Student: The target is the flagellar protein FlbD from Bacillaceae.

Target sequence: MMELTKLNGRPFVLNTTLIEQVEAAPDTTITLLNGNKIVVRESISEVMDLAERFYRRTWIPASRKGENA

Starting antibody Fv: VH: QVQLVQSGAEVKKPGASVKVSCKGSGYTFTIYFMHWVRQAPGQRLEWIGEIYPREGYPRYNQKFKGRVTLTVDISASTAYMELSSLRSEDTAVYYCARENPRSHTMEIWGQGTLVTVSS VL: DVVMTQSPLSLPVTPGEPASISCRSSQSLLRSSGINYLNWYLQKPGQSPQLLIYGASKRASGVPDRFSGSGSGTDFTLKISRVEAEDVGVYYCMQDKSLPYTFGQGTKVEIK

Folding the sequences together gives this model.
Amino acid sequence: MMELTKLNGRPFVLNTTLIEQVEAAPDTTITLLNGNKIVVRESISEVMDLAERFYRRTWIPASRKGENA
Amino acid sequence: QVQLVQSGAEVKKPGASVKVSCKGSGYTFTIYFMHWVRQAPGQRLEWIGEIYPREGYPRYNQKFKGRVTLTVDISASTAYMELSSLRSEDTAVYYCARENPRSHTMEIWGQGTLVTVSS
Amino acid sequence: DVVMTQSPLSLPVTPGEPASISCRSSQSLLRSSGINYLNWYLQKPGQSPQLLIYGASKRASGVPDRFSGSGSGTDFTLKISRVEAEDVGVYYCMQDKSLPYTFGQGTKVEIK
């Protein structure tokens, strides 16, 4: 999950796994797997950082059980 | 109201184990990281570990690896921290804290649980 | 482990005056995204810690604008523009870039 800000300043929580594409056009536009688009105040870099941090912490390499990192 | 409520204070002898509970309410328990942090008297905060309730394994501070176990009971919206082979230096207030997905860091804190280890 | 070093460790202040707390990390907290993984917490007497600043400079919800964070890489500063009596407690910087996450020693702010 990630919390983002719509252009009008309203916060919302997005399921990170639903993101298909992130682009600047000129504001950051997130395309969801269902084709819907959401425009947010956060930069592409901020959205990518939120997504990377989530996936890195929830994925477990099969060869490294019990390892912290 | 998002709230974390921890179990009560505990007194243990060296070599014993303790299990602290942290019940979350007012939010969807399964989709937010839960952290555990302790503070010995007069000392700095010390991060113990984190767990993602739905689909992750816990990550631990290596200092505690082998003695600490983080678990969850999703049906009870409750996280647990178990610390084994207790020593006097484990005397501390133990906190649970829920992560905020905007800040990536601990925002909602439990009230703390004092664990006293004495002979 | 990333070592977090705060200065000063004790900071007596007069209400209405500014305060400044320094935090230095043994490794850079800056990611390629341009985000610094540096947070500030306040622990008031007898209370749980509360988040003040995240990402080096962003105020958490409900935190007054007299609190500001700055810095990047290894050197960071928390400023209180006008200290109020309710601001007393221990301030901690904290890094969450690398495991284990680590805190500074704390800076005790108190009214003199």

Tutor: All structures and binding effects here are computed estimates, and none has been tested by experiment.

Student: Numbering each chain sequentially, the first trial changes heavy-chain glutamate 50 to arginine and heavy-chain tyrosine 57 to phenylalanine. What happens?

Tutor: Glu50 forms a salt bridge with target Arg57, and Tyr57 rests against target Ile60. The pair is disfavored by the calculation, so the starting design stays. The variant has no reliably predicted pose. Placing a positive charge beside target Arg57 is a plausible cause, but the two mutations are not tested separately.

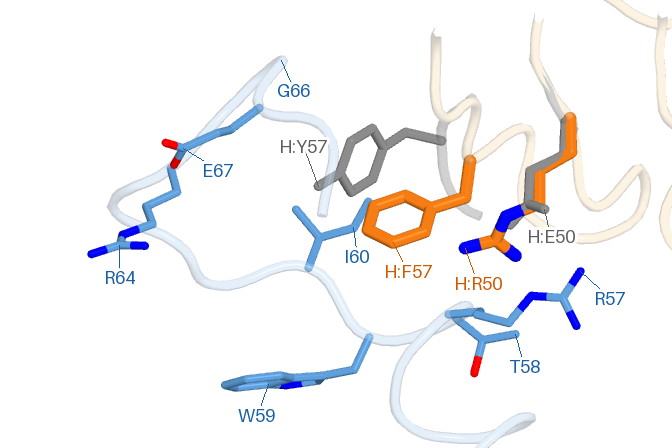
Heavy-chain glutamate 50 to arginine and tyrosine 57 to phenylalanine, overlaid on the earlier pose, with old side chains gray, new ones orange and target residues, including Arg57 and Ile60, blue. Here and below, any dashes link polar atoms that lie close in one sampled model; the text goes by what most predictions agree on, which may be fewer bonds.

Student: What about heavy-chain glutamate 55 to lysine with light-chain leucine 99 to glutamate?

Tutor: Glu55 only grazes target Thr58, and Leu99 has no consistent partner. The calculation favors this pair, which becomes the best design so far. Light-chain Glu99 forms a salt bridge with target Arg56, while heavy-chain Lys55 still just grazes Thr58. The new charge pair may explain the gain, though neither mutation is isolated. Elsewhere, heavy-chain His104 loses its backbone hydrogen bond to target Arg53.

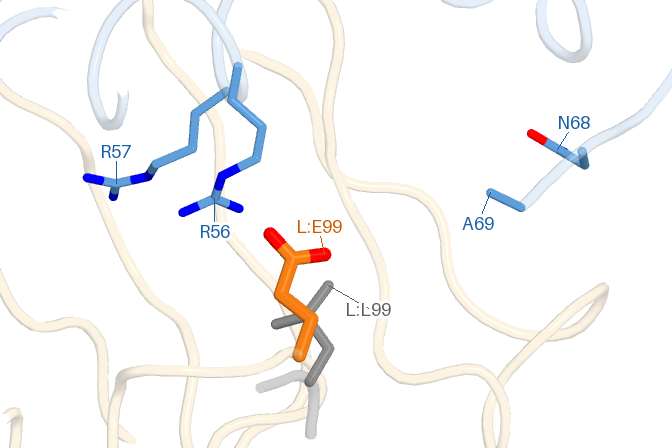
Light-chain leucine 99 to glutamate, with target Arg56 and Arg57.

Student: From there, how does heavy-chain tyrosine 52 to methionine fare alongside light-chain isoleucine 35 to asparagine?

Tutor: Tyr52 lies against target Phe54 and Thr58, while Ile35 brushes target Glu46 and Asp49. This variant is disfavored and set aside. Its placement is uncertain, so I can only suggest that flexible methionine replaces the flat ring poorly; the asparagine could also be responsible.

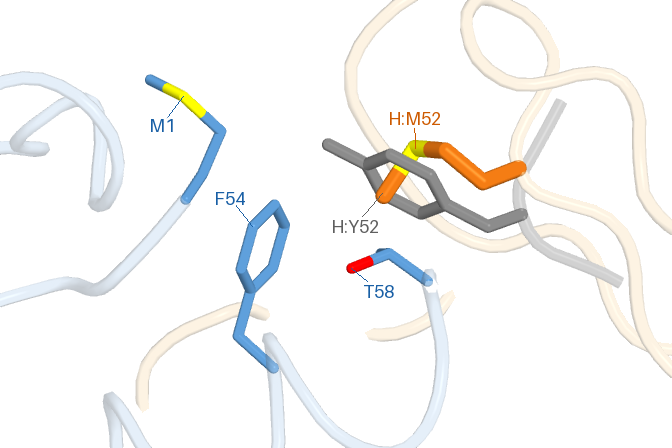
Heavy-chain tyrosine 52 to methionine, with target Met1, Phe54 and Thr58.

Student: And heavy-chain tyrosine 57 to asparagine?

Tutor: In the best design so far, Tyr57 contacts target Ile60 and Arg64. The calculation is about indifferent, and tyrosine stays. Asparagine keeps the Ile60 contact without reaching Arg64, which suggests that a large ring is dispensable here.

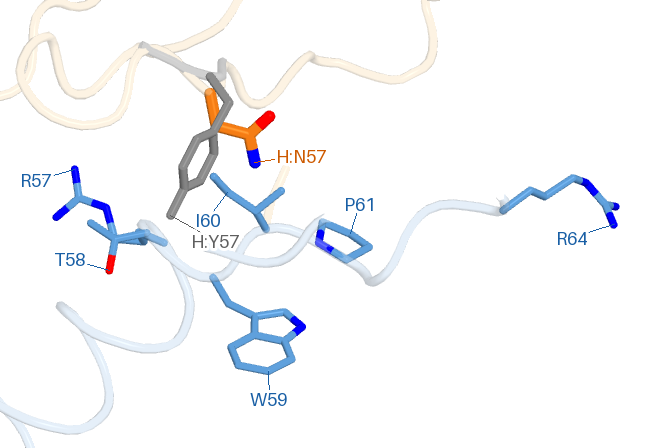
Heavy-chain tyrosine 57 to asparagine, with target Ile60 and Arg64.

Student: Suppose we change heavy-chain phenylalanine 33 to tyrosine and heavy-chain tyrosine 52 to phenylalanine?

Tutor: Both rings touch target Phe54 and Thr58, and Phe33 also meets target Arg57. The combination is strongly disfavored by the calculation and is dropped. No trustworthy pose emerges. One ring gains a hydroxyl and the other loses one, so this patch may be sensitive to where polar groups sit.

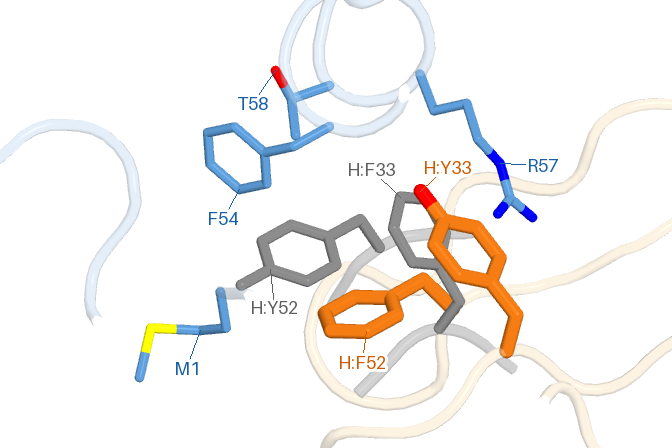
Heavy-chain phenylalanine 33 to tyrosine and tyrosine 52 to phenylalanine, with target Phe54, Arg57 and Thr58.

Student: What does light-chain tyrosine 101 to arginine do?

Tutor: Tyr101 makes only glancing contact with target Arg53 and Arg57. Arginine is disfavored, so tyrosine remains. The new contacts cannot be assigned with confidence, but a positive side chain near two target arginines would probably be repelled.

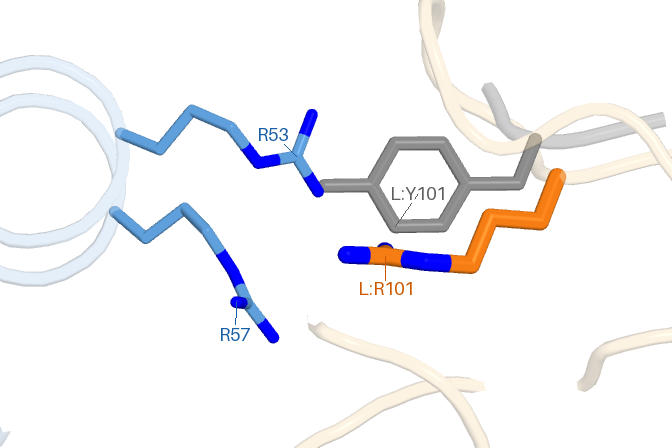
Light-chain tyrosine 101 to arginine, with target Arg53 and Arg57.

Student: How about heavy-chain proline 101 to alanine plus heavy-chain arginine 102 to isoleucine?

Tutor: Pro101 sits against target Met1 and Met2 and shares a backbone hydrogen bond with target Glu3. Arg102 forms salt bridges with target Glu3 and Glu42, and hydrogen bonds with target Thr5 and the Leu4 backbone. The calculation disfavors the pair, and neither is kept. There is no dependable pose, but isoleucine cannot reproduce arginine's polar network, and alanine may add a cost of its own.

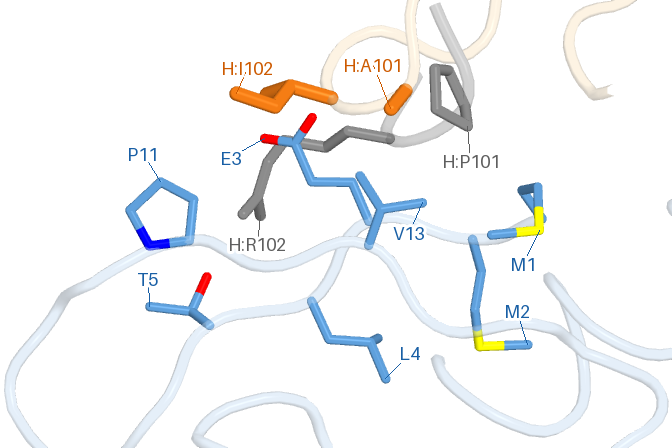
Heavy-chain proline 101 to alanine and arginine 102 to isoleucine, overlaid on the earlier pose, with target Met1 through Thr5.

Student: And heavy-chain proline 101 to leucine, alone?

Tutor: This replaces the same proline beside target Met1, Met2 and Glu3. Leucine is favored by the calculation and joins the best design so far. It preserves the backbone bond and extends the packing to target Glu3 and Val13, so a longer hydrophobic side chain seems to cover this surface better. Elsewhere, heavy-chain His104 regains its bond to target Arg53, and light-chain Lys58 pairs with target Glu46, while light-chain Arg31 loses its bridge to target Asp49.

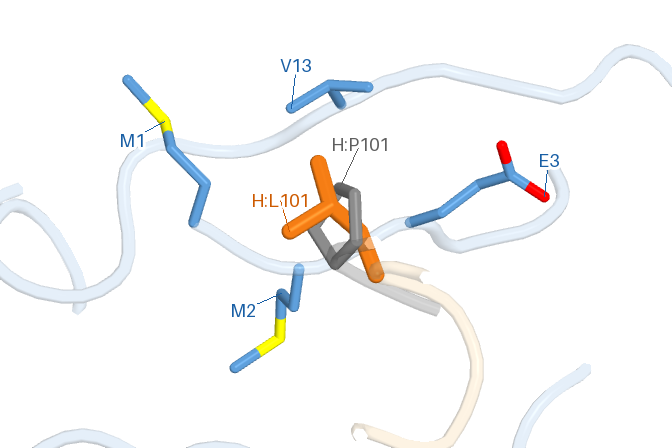
Heavy-chain proline 101 to leucine, with target Met1, Met2, Glu3 and Val13.

Student: What comes of light-chain tyrosine 37 to arginine with light-chain tyrosine 101 to phenylalanine?

Tutor: Tyr37 hydrogen-bonds to target Asp49 and leans on both it and target Arg53; Tyr101 skims target Arg53 and Arg57. The result is roughly a tie, so both tyrosines stay. Arg37 makes a salt bridge with Asp49 but brings its charge close to Arg53, and those effects may cancel. Phe101 hardly reaches Arg53.

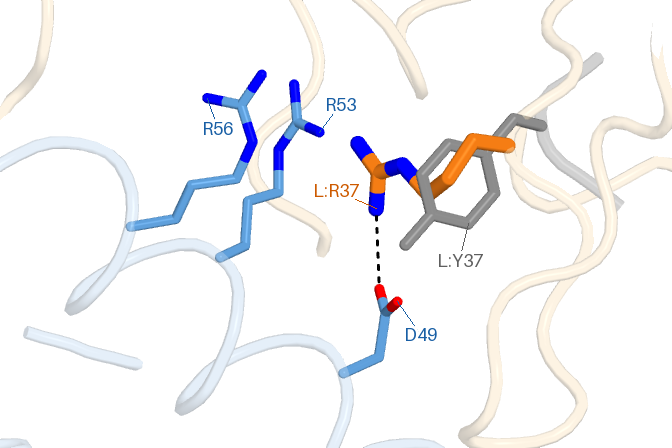
Light-chain tyrosine 37 to arginine, with target Asp49, Arg53 and Arg56.

Student: What if we change light-chain aspartate 96 to tryptophan?

Tutor: Asp96 holds target Arg53 through a salt bridge, packing and a backbone hydrogen bond. The calculation disfavors tryptophan, so aspartate is retained. Trp96 keeps the packing and backbone bond but cannot pair charges, which points to the missing salt bridge as the likely cost. Heavy-chain His104 also stops packing against Arg53.

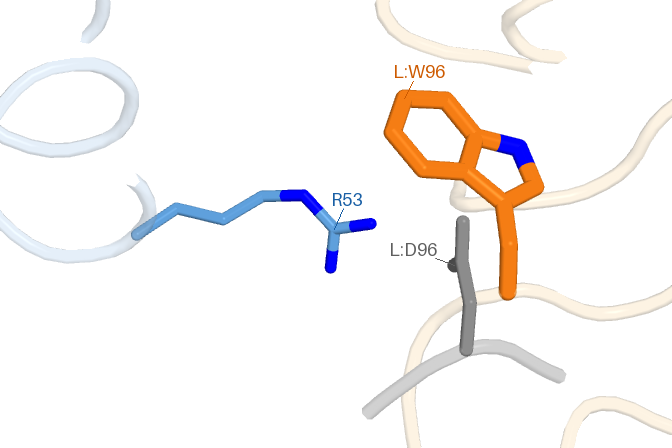
Light-chain aspartate 96 to tryptophan, with target Arg53.

Student: How does heavy-chain arginine 54 to histidine compare?

Tutor: Arg54 hydrogen-bonds to the backbone of Ala69, the target's terminal residue. The prediction is essentially unchanged, and arginine stays. His54 has no persistent target contact, while heavy-chain Phe33 picks up target Phe54. A bond to a possibly mobile chain end may be worth little.

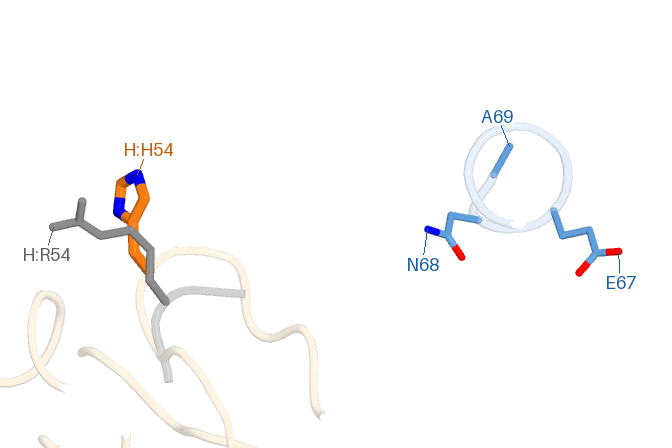
Heavy-chain arginine 54 to histidine, with target Glu67, Asn68 and Ala69.

Student: And heavy-chain glutamate 99 to glutamine together with heavy-chain leucine 101 to valine?

Tutor: This Glu99 forms a salt bridge with target Arg57, and Leu101 covers target Met1, Met2, Glu3 and Val13. The calculation heavily disfavors the pair, leaving the best design so far in place. The model cannot place the variant reliably. Glutamine removes a charge and valine shortens a hydrophobic side chain, so either or both could hurt.

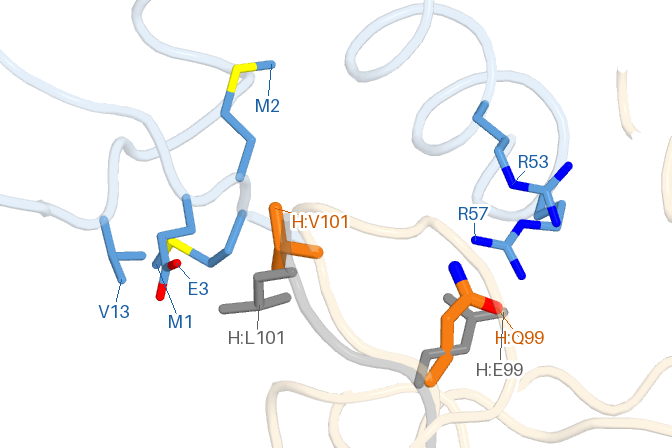
Heavy-chain glutamate 99 to glutamine and leucine 101 to valine, overlaid on the earlier pose, with target Met2, Val13 and Arg57.

Student: What about heavy-chain histidine 104 to tyrosine?

Tutor: His104 lies against target Leu50 and Arg53, with its backbone bonded to Arg53. Tyrosine is favored by the calculation and is carried forward. It keeps those contacts, reaches target Phe54 and hydrogen-bonds to the backbone of target Met1. The larger ring probably fills the space between the target's helix and its first residue. Nearby, Arg53 gains a backbone bond from heavy-chain Ser103, while light-chain Asp96 keeps only its salt bridge.

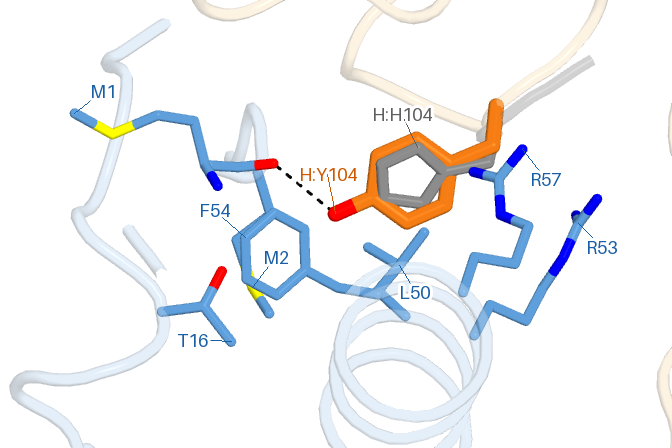
Heavy-chain histidine 104 to tyrosine, with target Met1, Leu50, Arg53 and Phe54.

Student: On that design, what does heavy-chain leucine 101 to valine do by itself?

Tutor: Leu101 still spans target Met1, Met2, Glu3 and Val13. Valine is disfavored, and leucine stays. The shorter side chain loses Val13 while the other contacts survive, suggesting that reach matters. The setback is smaller than when heavy-chain Glu99 also changes, hinting that its charge counts too, although the two trials begin from different designs.

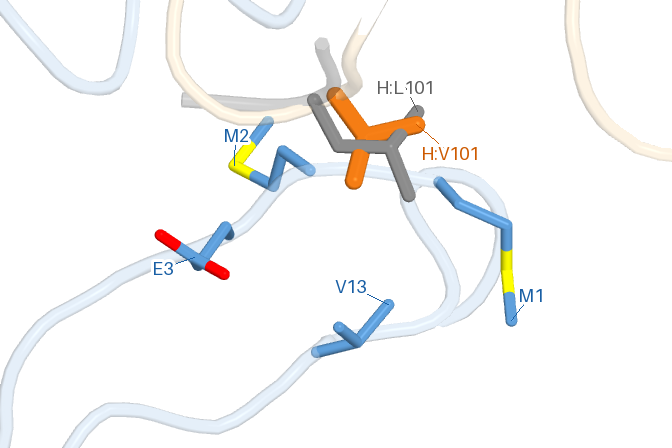
Heavy-chain leucine 101 to valine, with target Met1, Met2, Glu3 and Val13.

Student: How does heavy-chain lysine 55 to arginine fare?

Tutor: Lys55 now hydrogen-bonds to the backbone of target Thr58 and touches target Thr58, Ile60 and Asn68. The calculation has no clear preference, so lysine remains. Arginine keeps the hydrogen bond and the Ile60 contact; the other packing appears to matter little.

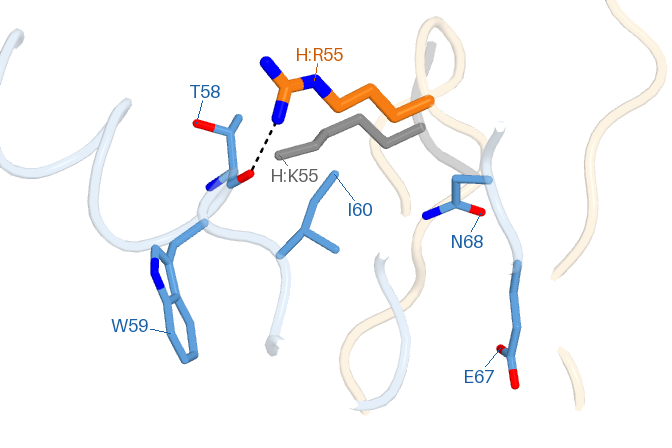
Heavy-chain lysine 55 to arginine, with target Thr58, Ile60 and Asn68.

Student: And heavy-chain phenylalanine 33 to tyrosine on its own?

Tutor: Phe33 rests on target Arg57 and Thr58. This mutation is disfavored by the calculation and left out. Tyrosine keeps both contacts and adds a hydrogen bond to the Arg57 backbone. However, heavy-chain Tyr52 loses target Phe54, heavy-chain Ser103 loses its bond to target Arg53, and light-chain Arg31 loses a restored bridge to target Asp49. Accommodating the hydroxyl may disturb the wider fit, which could also contribute to the earlier paired result.

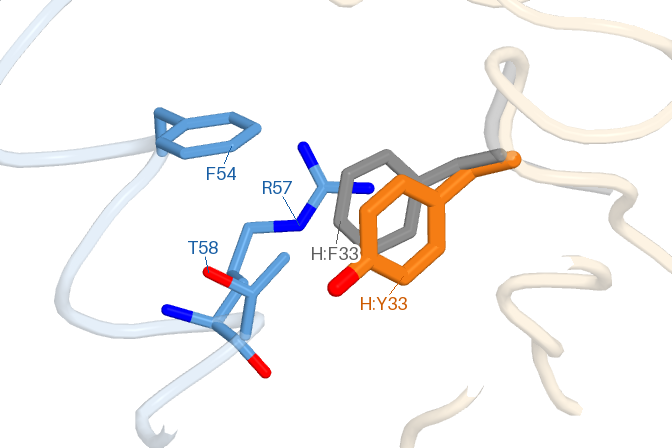
Heavy-chain phenylalanine 33 to tyrosine, with target Phe54, Arg57 and Thr58.

Student: What happens with heavy-chain lysine 55 to histidine?

Tutor: Lys55 again starts with its bond to target Thr58 and its packing against that residue, Ile60 and Asn68. The two designs come out about level, and lysine is kept. Histidine retains only the Ile60 contact, so even the hydrogen bond seems optional.

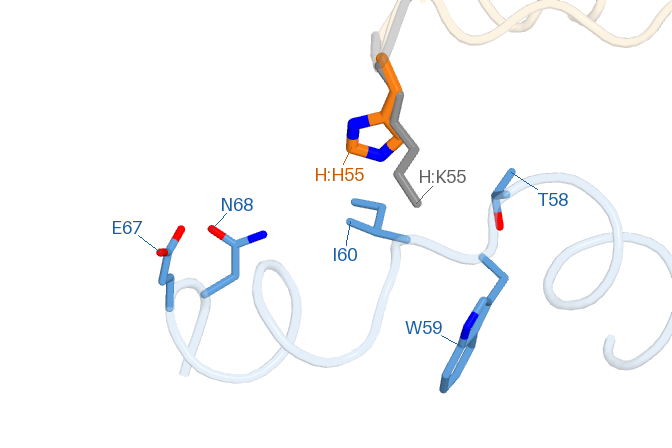
Heavy-chain lysine 55 to histidine, with target Thr58, Ile60 and Asn68.

Student: Which design is best overall?

Tutor: The one combining heavy-chain glutamate 55 to lysine, proline 101 to leucine and histidine 104 to tyrosine with light-chain leucine 99 to glutamate. The calculation strongly favors it over the start, and its interface is predicted with moderate confidence.

Final design: VH: QVQLVQSGAEVKKPGASVKVSCKGSGYTFTIYFMHWVRQAPGQRLEWIGEIYPRKGYPRYNQKFKGRVTLTVDISASTAYMELSSLRSEDTAVYYCARENLRSYTMEIWGQGTLVTVSS VL: DVVMTQSPLSLPVTPGEPASISCRSSQSLLRSSGINYLNWYLQKPGQSPQLLIYGASKRASGVPDRFSGSGSGTDFTLKISRVEAEDVGVYYCMQDKSEPYTFGQGTKVEIK

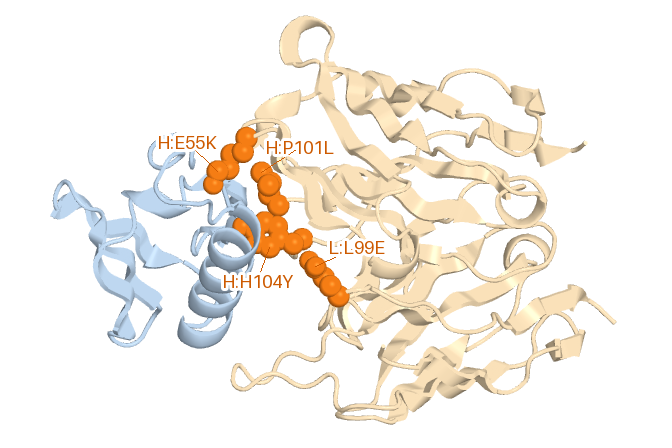
The whole final complex, with the target pale blue, the binder pale orange and side chains that differ from the start as orange spheres.

Student: So what does FlbD want from a binder?

Tutor: The predictions favor acidic partners for the target's helical arginines: light-chain Asp96 for Arg53, light-chain Glu99 for Arg56, and heavy-chain Glu50 and Glu99 for Arg57. Of these, only Asp96 is tested alone. In return, target Glu3 pairs with heavy-chain Arg102, and target Glu46, Asp49 and Glu52 meet light-chain Lys58 and Arg31.

For packing, they favor a hydrophobic side chain at heavy-chain 101 long enough to reach target Val13, and tyrosine at heavy-chain 104 against target Leu50 and Phe54. Near target Thr58 they prefer heavy-chain Phe33 and, on evidence from paired mutations only, heavy-chain Tyr52. Heavy-chain 54, 55 and 57 tolerate the single replacements tried.

The predictions argue against shortening heavy-chain Leu101, adding a hydroxyl to heavy-chain Phe33, removing the acidic partners, or placing a positive charge near target Arg53 and Arg57 with no acid to balance it.